The target is the Mu-like prophage FluMu N-terminal domain-containing protein from Oceanospirillaceae.

Target sequence: MSKATIIVICAAGTGYRRAGEVFQQGRNEFPADHFNEAQLEQLRSDRRTELLEGEAVKDSEAQGAVDAKRLAELVAHIGQLDKKDAALWKEDGSPKANAYPKGTTAEERDAAWEAFTDELDKA

Starting minibinder sequence: SARLRRRIRAFYDRLIARVLPRGLSPEERREKALRYLIRMKRIVREAESDEEVFDRFDALLEEARRAQ

Here is the predicted structure of the unmutated complex.
């Protein structure tokens, strides 16, 4: 692409409004000219947003690709769990933390369960 | 939007609290809870507005309460 991309990492929940935009929790991508100077300053000064530009964007894209692969692995892992083994499942239908591979964070577990149940909805 | 997803989770937690305390096996409770979650996700995908989402969620919650 001929235009640079900027990334806003939103630590607040999805729907957070700032700088004339509504953000999703996590990674948001925009053309470099999407925000004016005042809006960029708001994003730089806001503790709930992190602005990534230039080489930081490329570094985060590599991390994002790894995260996507990790997410797919976790979704597949959920699909392989024994549904009849009550020790693996919470009462809300999601897997317990100990059903995931060692080193899995709470954020990863939540994302994997959301993605897994999204796939069930498509069926 | 994550705000809407958070509200979905809140509704789901209320639904399973209403459904899960009744005398189903753990597997049956999980299966029932998951079916409600999928219905809620479909409502979010199909509704034309946030207002419609919440109207349909309220109806779903009332259905679950009556099934008690």
């Amino acid at each position: 692409m001929s235009k640079a991309t900027i990334i806003v990492i939103c630590a607040a929940g999805t729907g957070y409004r700032r700088a004339g935009e509504v953000f999703q929790q996590g990674r948001n991508e925009f053309p470099a000219d999407h925000f004016n100077e005042a809006q960029l300053e708001q994003l730089r000064s806001d503790r709930r947003t992190e602005l990534l530009e230039g080489e930081a964007v490329k570094d985060s894209e590599a991390q994002g690709a790894v995260d996507a692969k990790r997410l797919a692995e976790l979704v597949a892992h959920i699909g392989q769990l024994d549904k009849k083994d009550a020790a693996l499942w919470k009462e809300d239908g999601s897997p317990k933390a100990n059903a995931y591979p060692k080193g899995t964070t709470a954020e990863e577990r939540d994302a994997a369960w959301e993605a897994f149940t999204d796939e069930l909805d498509k069926a | 939007s994550a705000r809407l997803r958070r509200r979905i989770r809140a509704f789901y937690d209320r639904l399973i609290a209403r459904v899960l305390p009744r005398g189903l096996s753990p597997e049956e409770r999980r299966e029932k809870a998951l079916r409600y979650l999928i219905r809620m996700k479909r409502i979010v995908r199909e509704a034309e507005s946030d207002e419609e989402v919440f109207d349909r969620f309220d109806a779903l919650l009332e259905e679950a309460r009556r099934a008690q």

All structures and binding outcomes here are computed predictions, not measurements.

## Candidate 1: E48G

Binder Glu48 sits in a loop and makes no lasting contact with the target. With E48G in place, the target is predicted to be engaged about as well as by the starting design. Gly48 makes no contact either, so the side chain appears dispensable. The starting design remains the current lead.

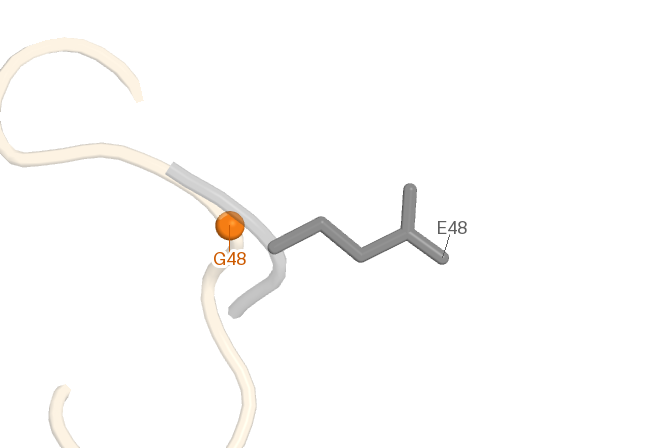
E48G, with the old side chain in gray and the new in orange; target residues, blue in the close-ups, are too distant to appear here. In every panel, a dashed line is a polar contact in that particular model; the description keeps to bonds found in a majority of the models.

## Candidate 2: L20N and K41I

Binder Leu20, in a loop, grazes target Glu91. Lys41, on binder helix 2, forms salt bridges with target Glu114 and Asp118, and hydrogen bonds with Thr117 and the Glu114 backbone. For this pair, binding is expected to fall sharply.

No reliable bound structure emerges, and both replacements are dropped. Isoleucine can neither pair with acids nor donate a side-chain hydrogen bond, which is a plausible cause, although L20N may contribute.

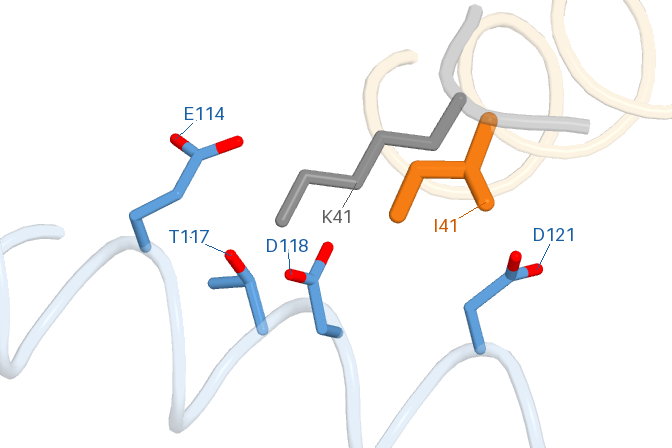
K41I, overlaid on the earlier design's pose, with target Glu114, Thr117, Asp118 and Asp121.

## Candidate 3: E46A

Glu46 lies on binder helix 2 without a steady target partner. Judged against the current lead, the E46A variant's predicted hold on the target is firmer.

Ala46 has no partner either, so contacts do not explain the gain. Alanine may stabilize the helix, or losing a negative charge may help against an acidic surface. E46A is carried forward.

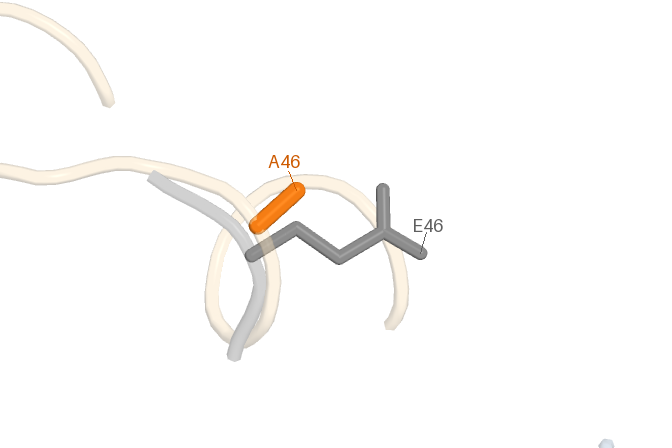
E46A, with the old binder overlaid on the new pose and no target residue near enough to draw.

## Candidate 4: D13F, R30E and R42M

Asp13, on binder helix 1, lies near the like charge of target Asp92. On helix 2, binder Arg30 hydrogen bonds to the backbone of target Lys83 and rests against Trp89 and Gly93, while binder Arg42 forms a salt bridge with target Asp121. The prediction for this trio is a large setback.

The variant cannot be placed with confidence and is discarded. Glutamate cannot donate arginine's hydrogen bond and methionine cannot form a salt bridge, losses that probably outweigh any relief of repulsion.

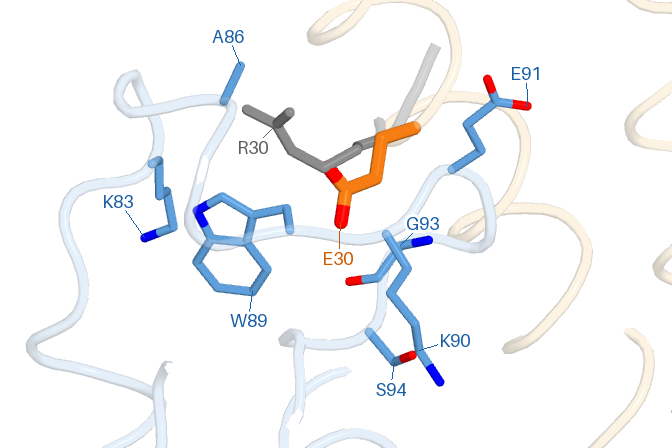
R30E, overlaid on the earlier pose, near target Lys83, Trp89, Glu91 and Gly93.

## Candidate 5: P26S

Pro26, early in binder helix 2, brushes target Ala86. In the P26S mutant, modelled binding is essentially preserved. Ser26 makes the same light contact, suggesting that the proline ring adds little here. The current lead stays.

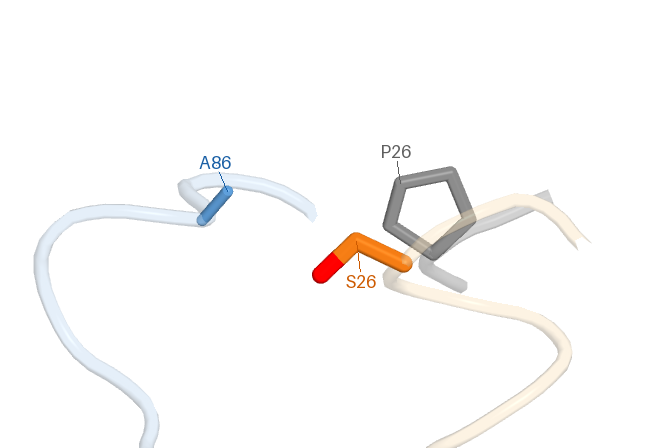
P26S beside target Ala86.

## Candidate 6: R30H and R45K

Binder Arg30 meets target Lys83, Trp89 and Gly93, and Arg45, farther along binder helix 2, forms a salt bridge with target Asp121. The complex bearing both replacements is predicted to be far looser than with the current lead.

Its geometry is uncertain, and the pair is rejected. Histidine has less reach than arginine, while lysine keeps the charge but lacks the forked group that suits carboxylates. Either difference could matter.

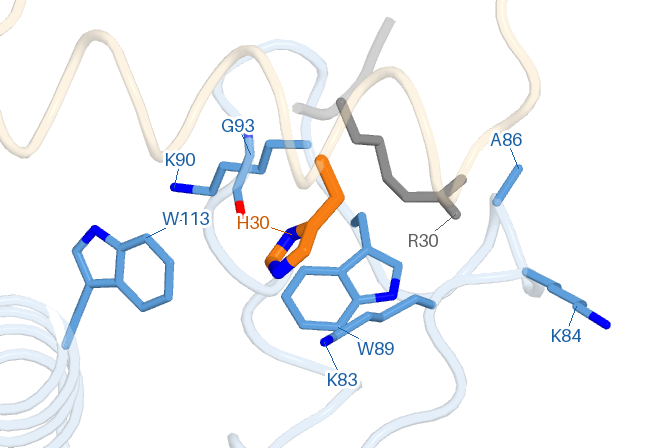
R30H with target Lys83, Trp89, Gly93 and Trp113 among its neighbors.

## Candidate 7: R29Y, I38S and R45G

On binder helix 2, Arg29 skims target Glu91, while Ile38 and Arg45 meet target Asp121 through packing and a salt bridge, respectively. With these replacements in place, the target is predicted to be engaged far worse than by the current lead.

No dependable pose results, and none is kept. Lost packing, a lost charge pair and a helix weakened by glycine are all possible causes.

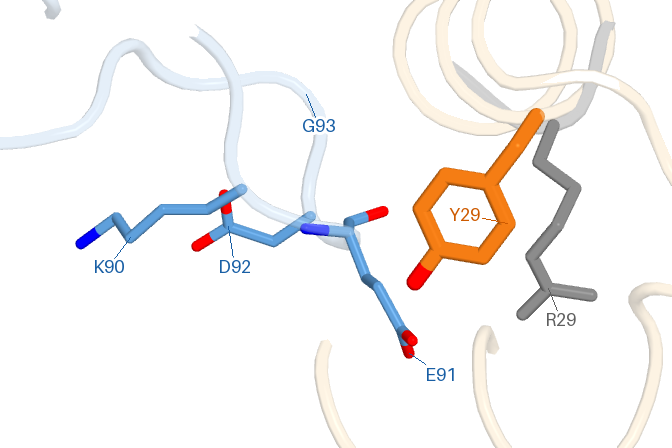
R29Y, overlaid on the earlier pose, with target Lys90, Glu91, Asp92 and Gly93.

## Candidate 8: R30P and R42A

Binder Arg30 contacts the target loop around Trp89, and binder Arg42 pairs with target Asp121. For R30P with R42A, binding is expected to drop steeply.

The variant has no convincing placement and is set aside. Proline probably distorts helix 2 and alanine cannot keep the salt bridge, so both ends of the interface may suffer.

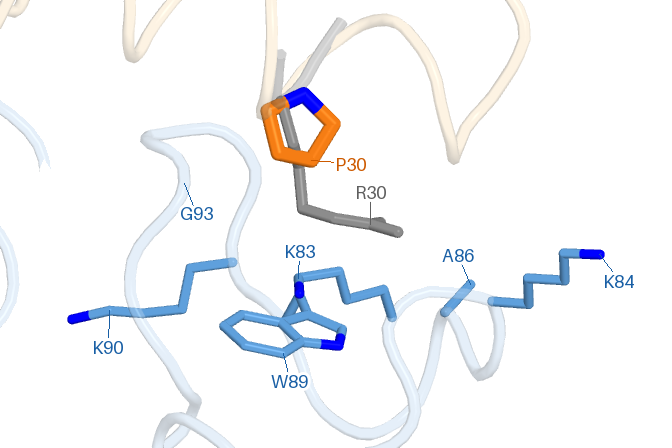
R30P, overlaid on the earlier pose, near target Lys83, Ala86, Trp89 and Gly93.

## Candidate 9: D50E

Asp50, on binder helix 3, has no persistent target contact. Judged against the current lead, the D50E variant's computed hold is neither firmer nor looser. Glu50 keeps the charge and also stays off the interface, which likely explains the tie. It is not adopted.

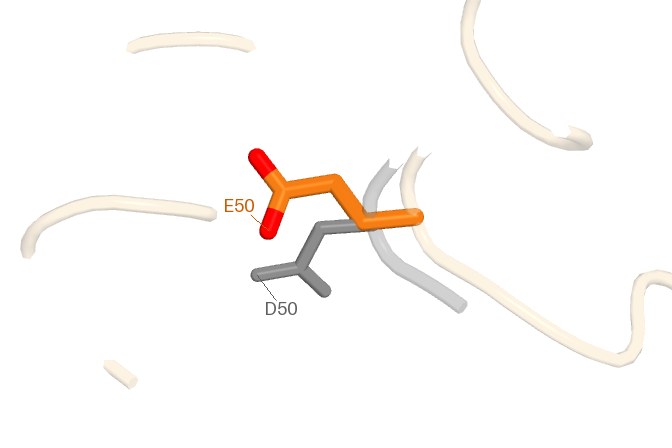
D50E, with no target residue close enough to show.

## Candidate 10: A46R, F57L and R65E

Binder Ala46 on helix 2, and Phe57 and Arg65 on helix 3, all lack steady target contacts. In sum, the prediction is a setback.

The new residues also stay clear of the target, and binder Leu37 gains packing against target Trp113, so contacts do not account for the decline. Shrinking Phe57 might disturb the binder's fold, or A46R might undo the earlier gain. The current lead stands.

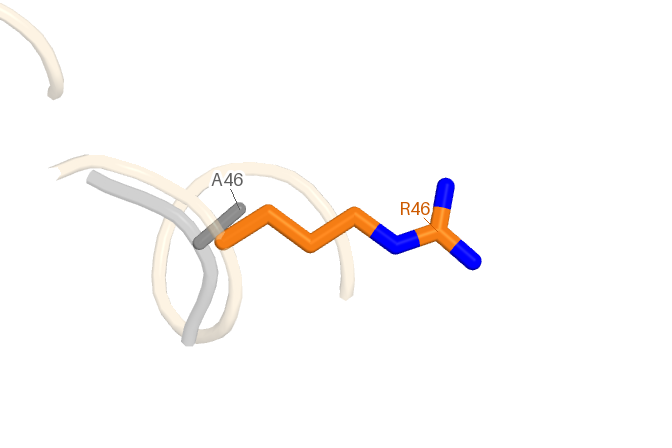
A46R, with no target residue within drawing distance.

## Candidate 11: L34P and L37E

Midway along helix 2, binder Leu34 lies against target Gly93 and Trp113, and binder Leu37 against target Thr117. In this double mutant, predicted binding is greatly diminished.

No trustworthy complex emerges, and the pair is dropped. Proline may break the helix, and glutamate would put a charge where a nonpolar side chain had packed.

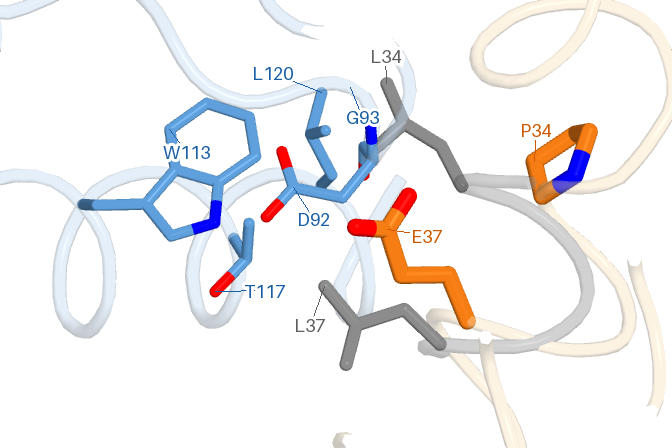
L34P and L37E, overlaid on the earlier pose, with target Gly93, Trp113, Thr117 and Leu120.

## Candidate 12: P26S and L34I

Binder Pro26 lightly touches target Ala86, and binder Leu34 rests on target Gly93 and Trp113. The complex bearing both replacements is predicted to be tighter than with the current lead.

Ser26 and Ile34 keep those contacts, and binder Leu37 now also reaches target Trp113. Since P26S alone is neutral, L34I is the likelier contributor, though the two may cooperate. Isoleucine stays nonpolar but branches closer to the backbone, which may seat the helix better. Both are carried forward.

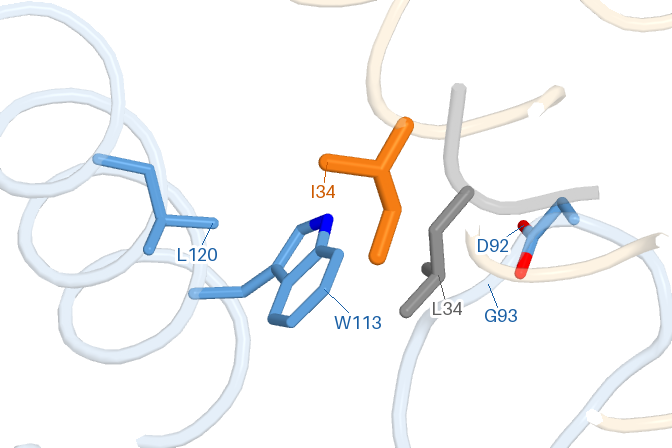
L34I with target Asp92, Gly93, Trp113 and Leu120.

## Candidate 13: Y12E, R30F and R35Y

Tyr12, on binder helix 1, leans on target Asp92 and hydrogen bonds to its backbone. Binder Arg30 bonds to the target Lys83 backbone and lies against Lys83, Trp89 and Gly93, while Arg35 on the same binder helix has no steady partner. For this trio, binding is expected to rise.

Binder Phe30 nestles among target Lys83, Trp89, Trp113 and Phe116, whereas binder Glu12 and Tyr35 make no lasting contact. The pose shifts: binder Leu20 meets target Asp92, and binder Ser26 packs against target Ala86 and takes over the hydrogen bond to Lys83. Binder Asp13 no longer sits near target Asp92. In exchange, binder Leu37 leaves target Thr117, and binder Lys41 loses its bond to the target Glu114 backbone.

An aromatic ring joining an aromatic cluster is an attractive explanation, but no variant isolates it. All three replacements enter the current lead.

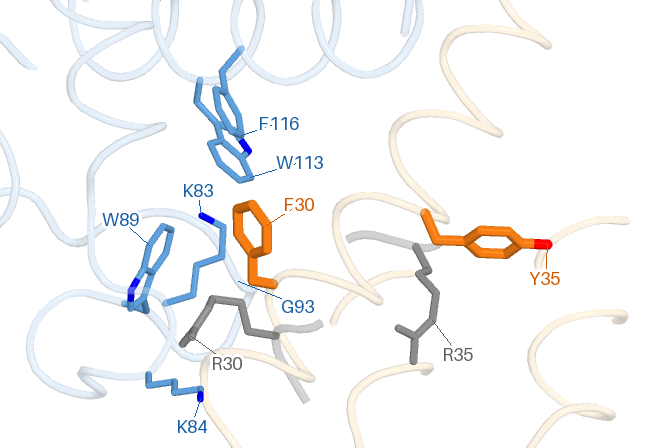
R30F and R35Y with target Lys83, Trp89, Trp113 and Phe116.

## Candidate 14: D13R and I16L

On binder helix 1, Asp13 now has no steady contact, and Ile16 presses against target Asp92. Judged against the current lead, this variant's predicted hold is firmer.

Arg13 finds no stable partner and Leu16 only grazes target Asp92, so direct contacts leave the gain unexplained. A more positive binder may suit this acidic site. Both replacements are kept.

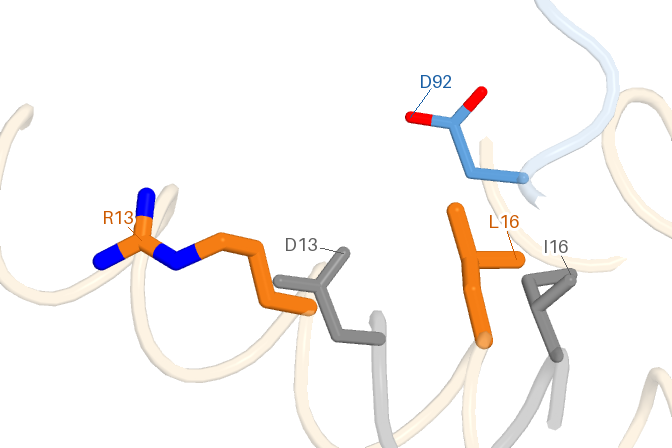
I16L and D13R with target Asp92.

## Candidate 15: A33L

Ala33, on binder helix 2, just reaches target Asp92 and Gly93. The computed result for A33L is a large setback.

The variant has no well-defined pose and is rejected. The helix probably passes too close to the target loop to fit leucine. A light contact can signal a tight space instead of a cavity to fill.

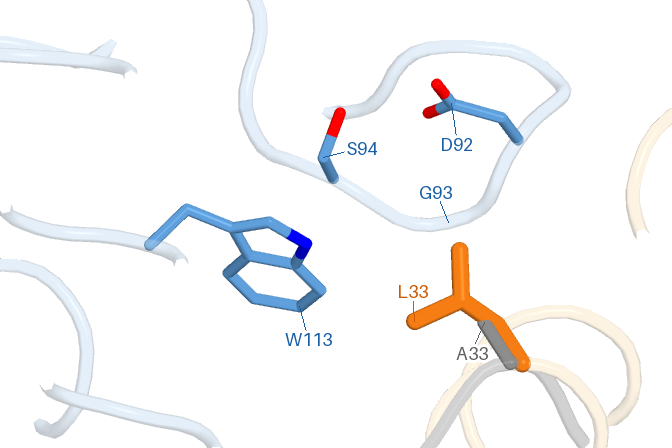
A33L, overlaid on the earlier pose, with target Asp92, Gly93, Ser94 and Trp113.

## Candidate 16: F30R and I34L

Binder Phe30 contacts target Lys83, Trp89, Trp113 and Phe116, and binder Ile34 now sits against target Trp113 and Leu120. In this mutant, modelled binding is severely diminished.

No reliable pose is found, although both replacements restore starting residues. Context likely matters: Arg30 and Leu34 may depend on residues since replaced, such as binder Tyr12. The current lead is retained.

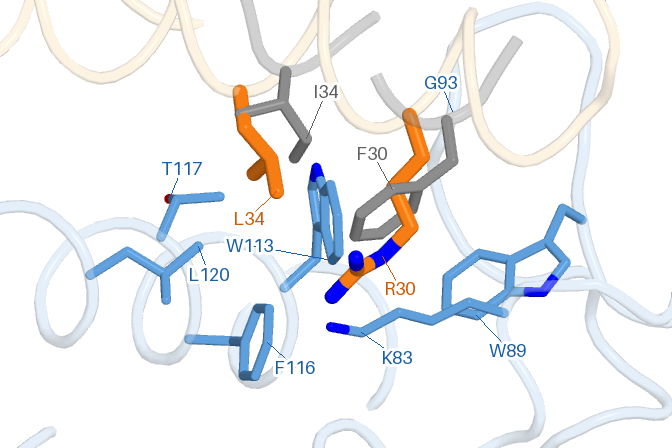
F30R and I34L with target Lys83, Trp89, Trp113, Phe116 and Leu120.

## What the predictions favor

The best design is candidate 14, predicted to bind far better than the start, with a confidently modelled interface. It carries Y12E, D13R, I16L, P26S, R30F, L34I, R35Y and E46A.

Final sequence: SARLRRRIRAFERRLLARVLPRGLSSEERFEKAIYYLIRMKRIVRAAESDEEVFDRFDALLEEARRAQ

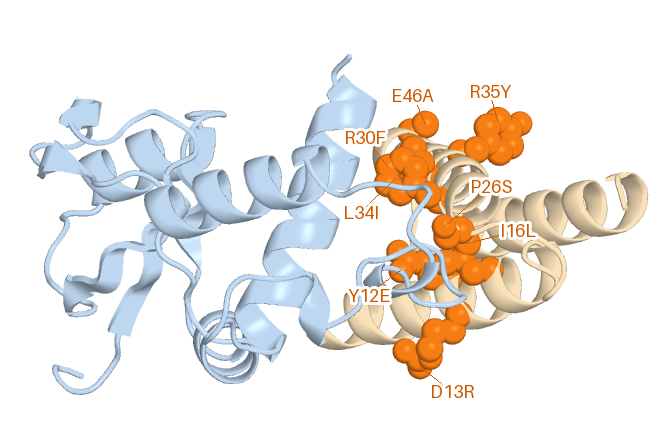
The final complex, with the target in pale blue, the binder in pale orange and side chains that differ from the start as orange spheres.

The predictions favor an interface carried by binder helix 2. Its center is nonpolar: an aromatic residue at position 30 faces target Trp89, Trp113 and Phe116, and aliphatic residues at 34, 37 and 38 cover target Trp113 and Leu120. Its far end is positive, with binder Lys41 pairing with target Asp118, and binder Arg42 and Arg45 with target Asp121.

At the near end, binder Ser26 and the Glu27 backbone hydrogen bond to the backbone of target Lys83, and binder Arg29 to that of target Glu91. Outside the helix, binder Leu20 rests on target Asp92, and binder Arg9, initially paired with that aspartate, forms a salt bridge with target Glu114.

The predictions disfavor bulk at binder position 33. On the evidence of combined replacements, they also argue against proline at 30 or 34, polar residues at 37 or 38, stripping the positive charges at 41, 42 and 45, and restoring earlier residues once their surroundings have changed.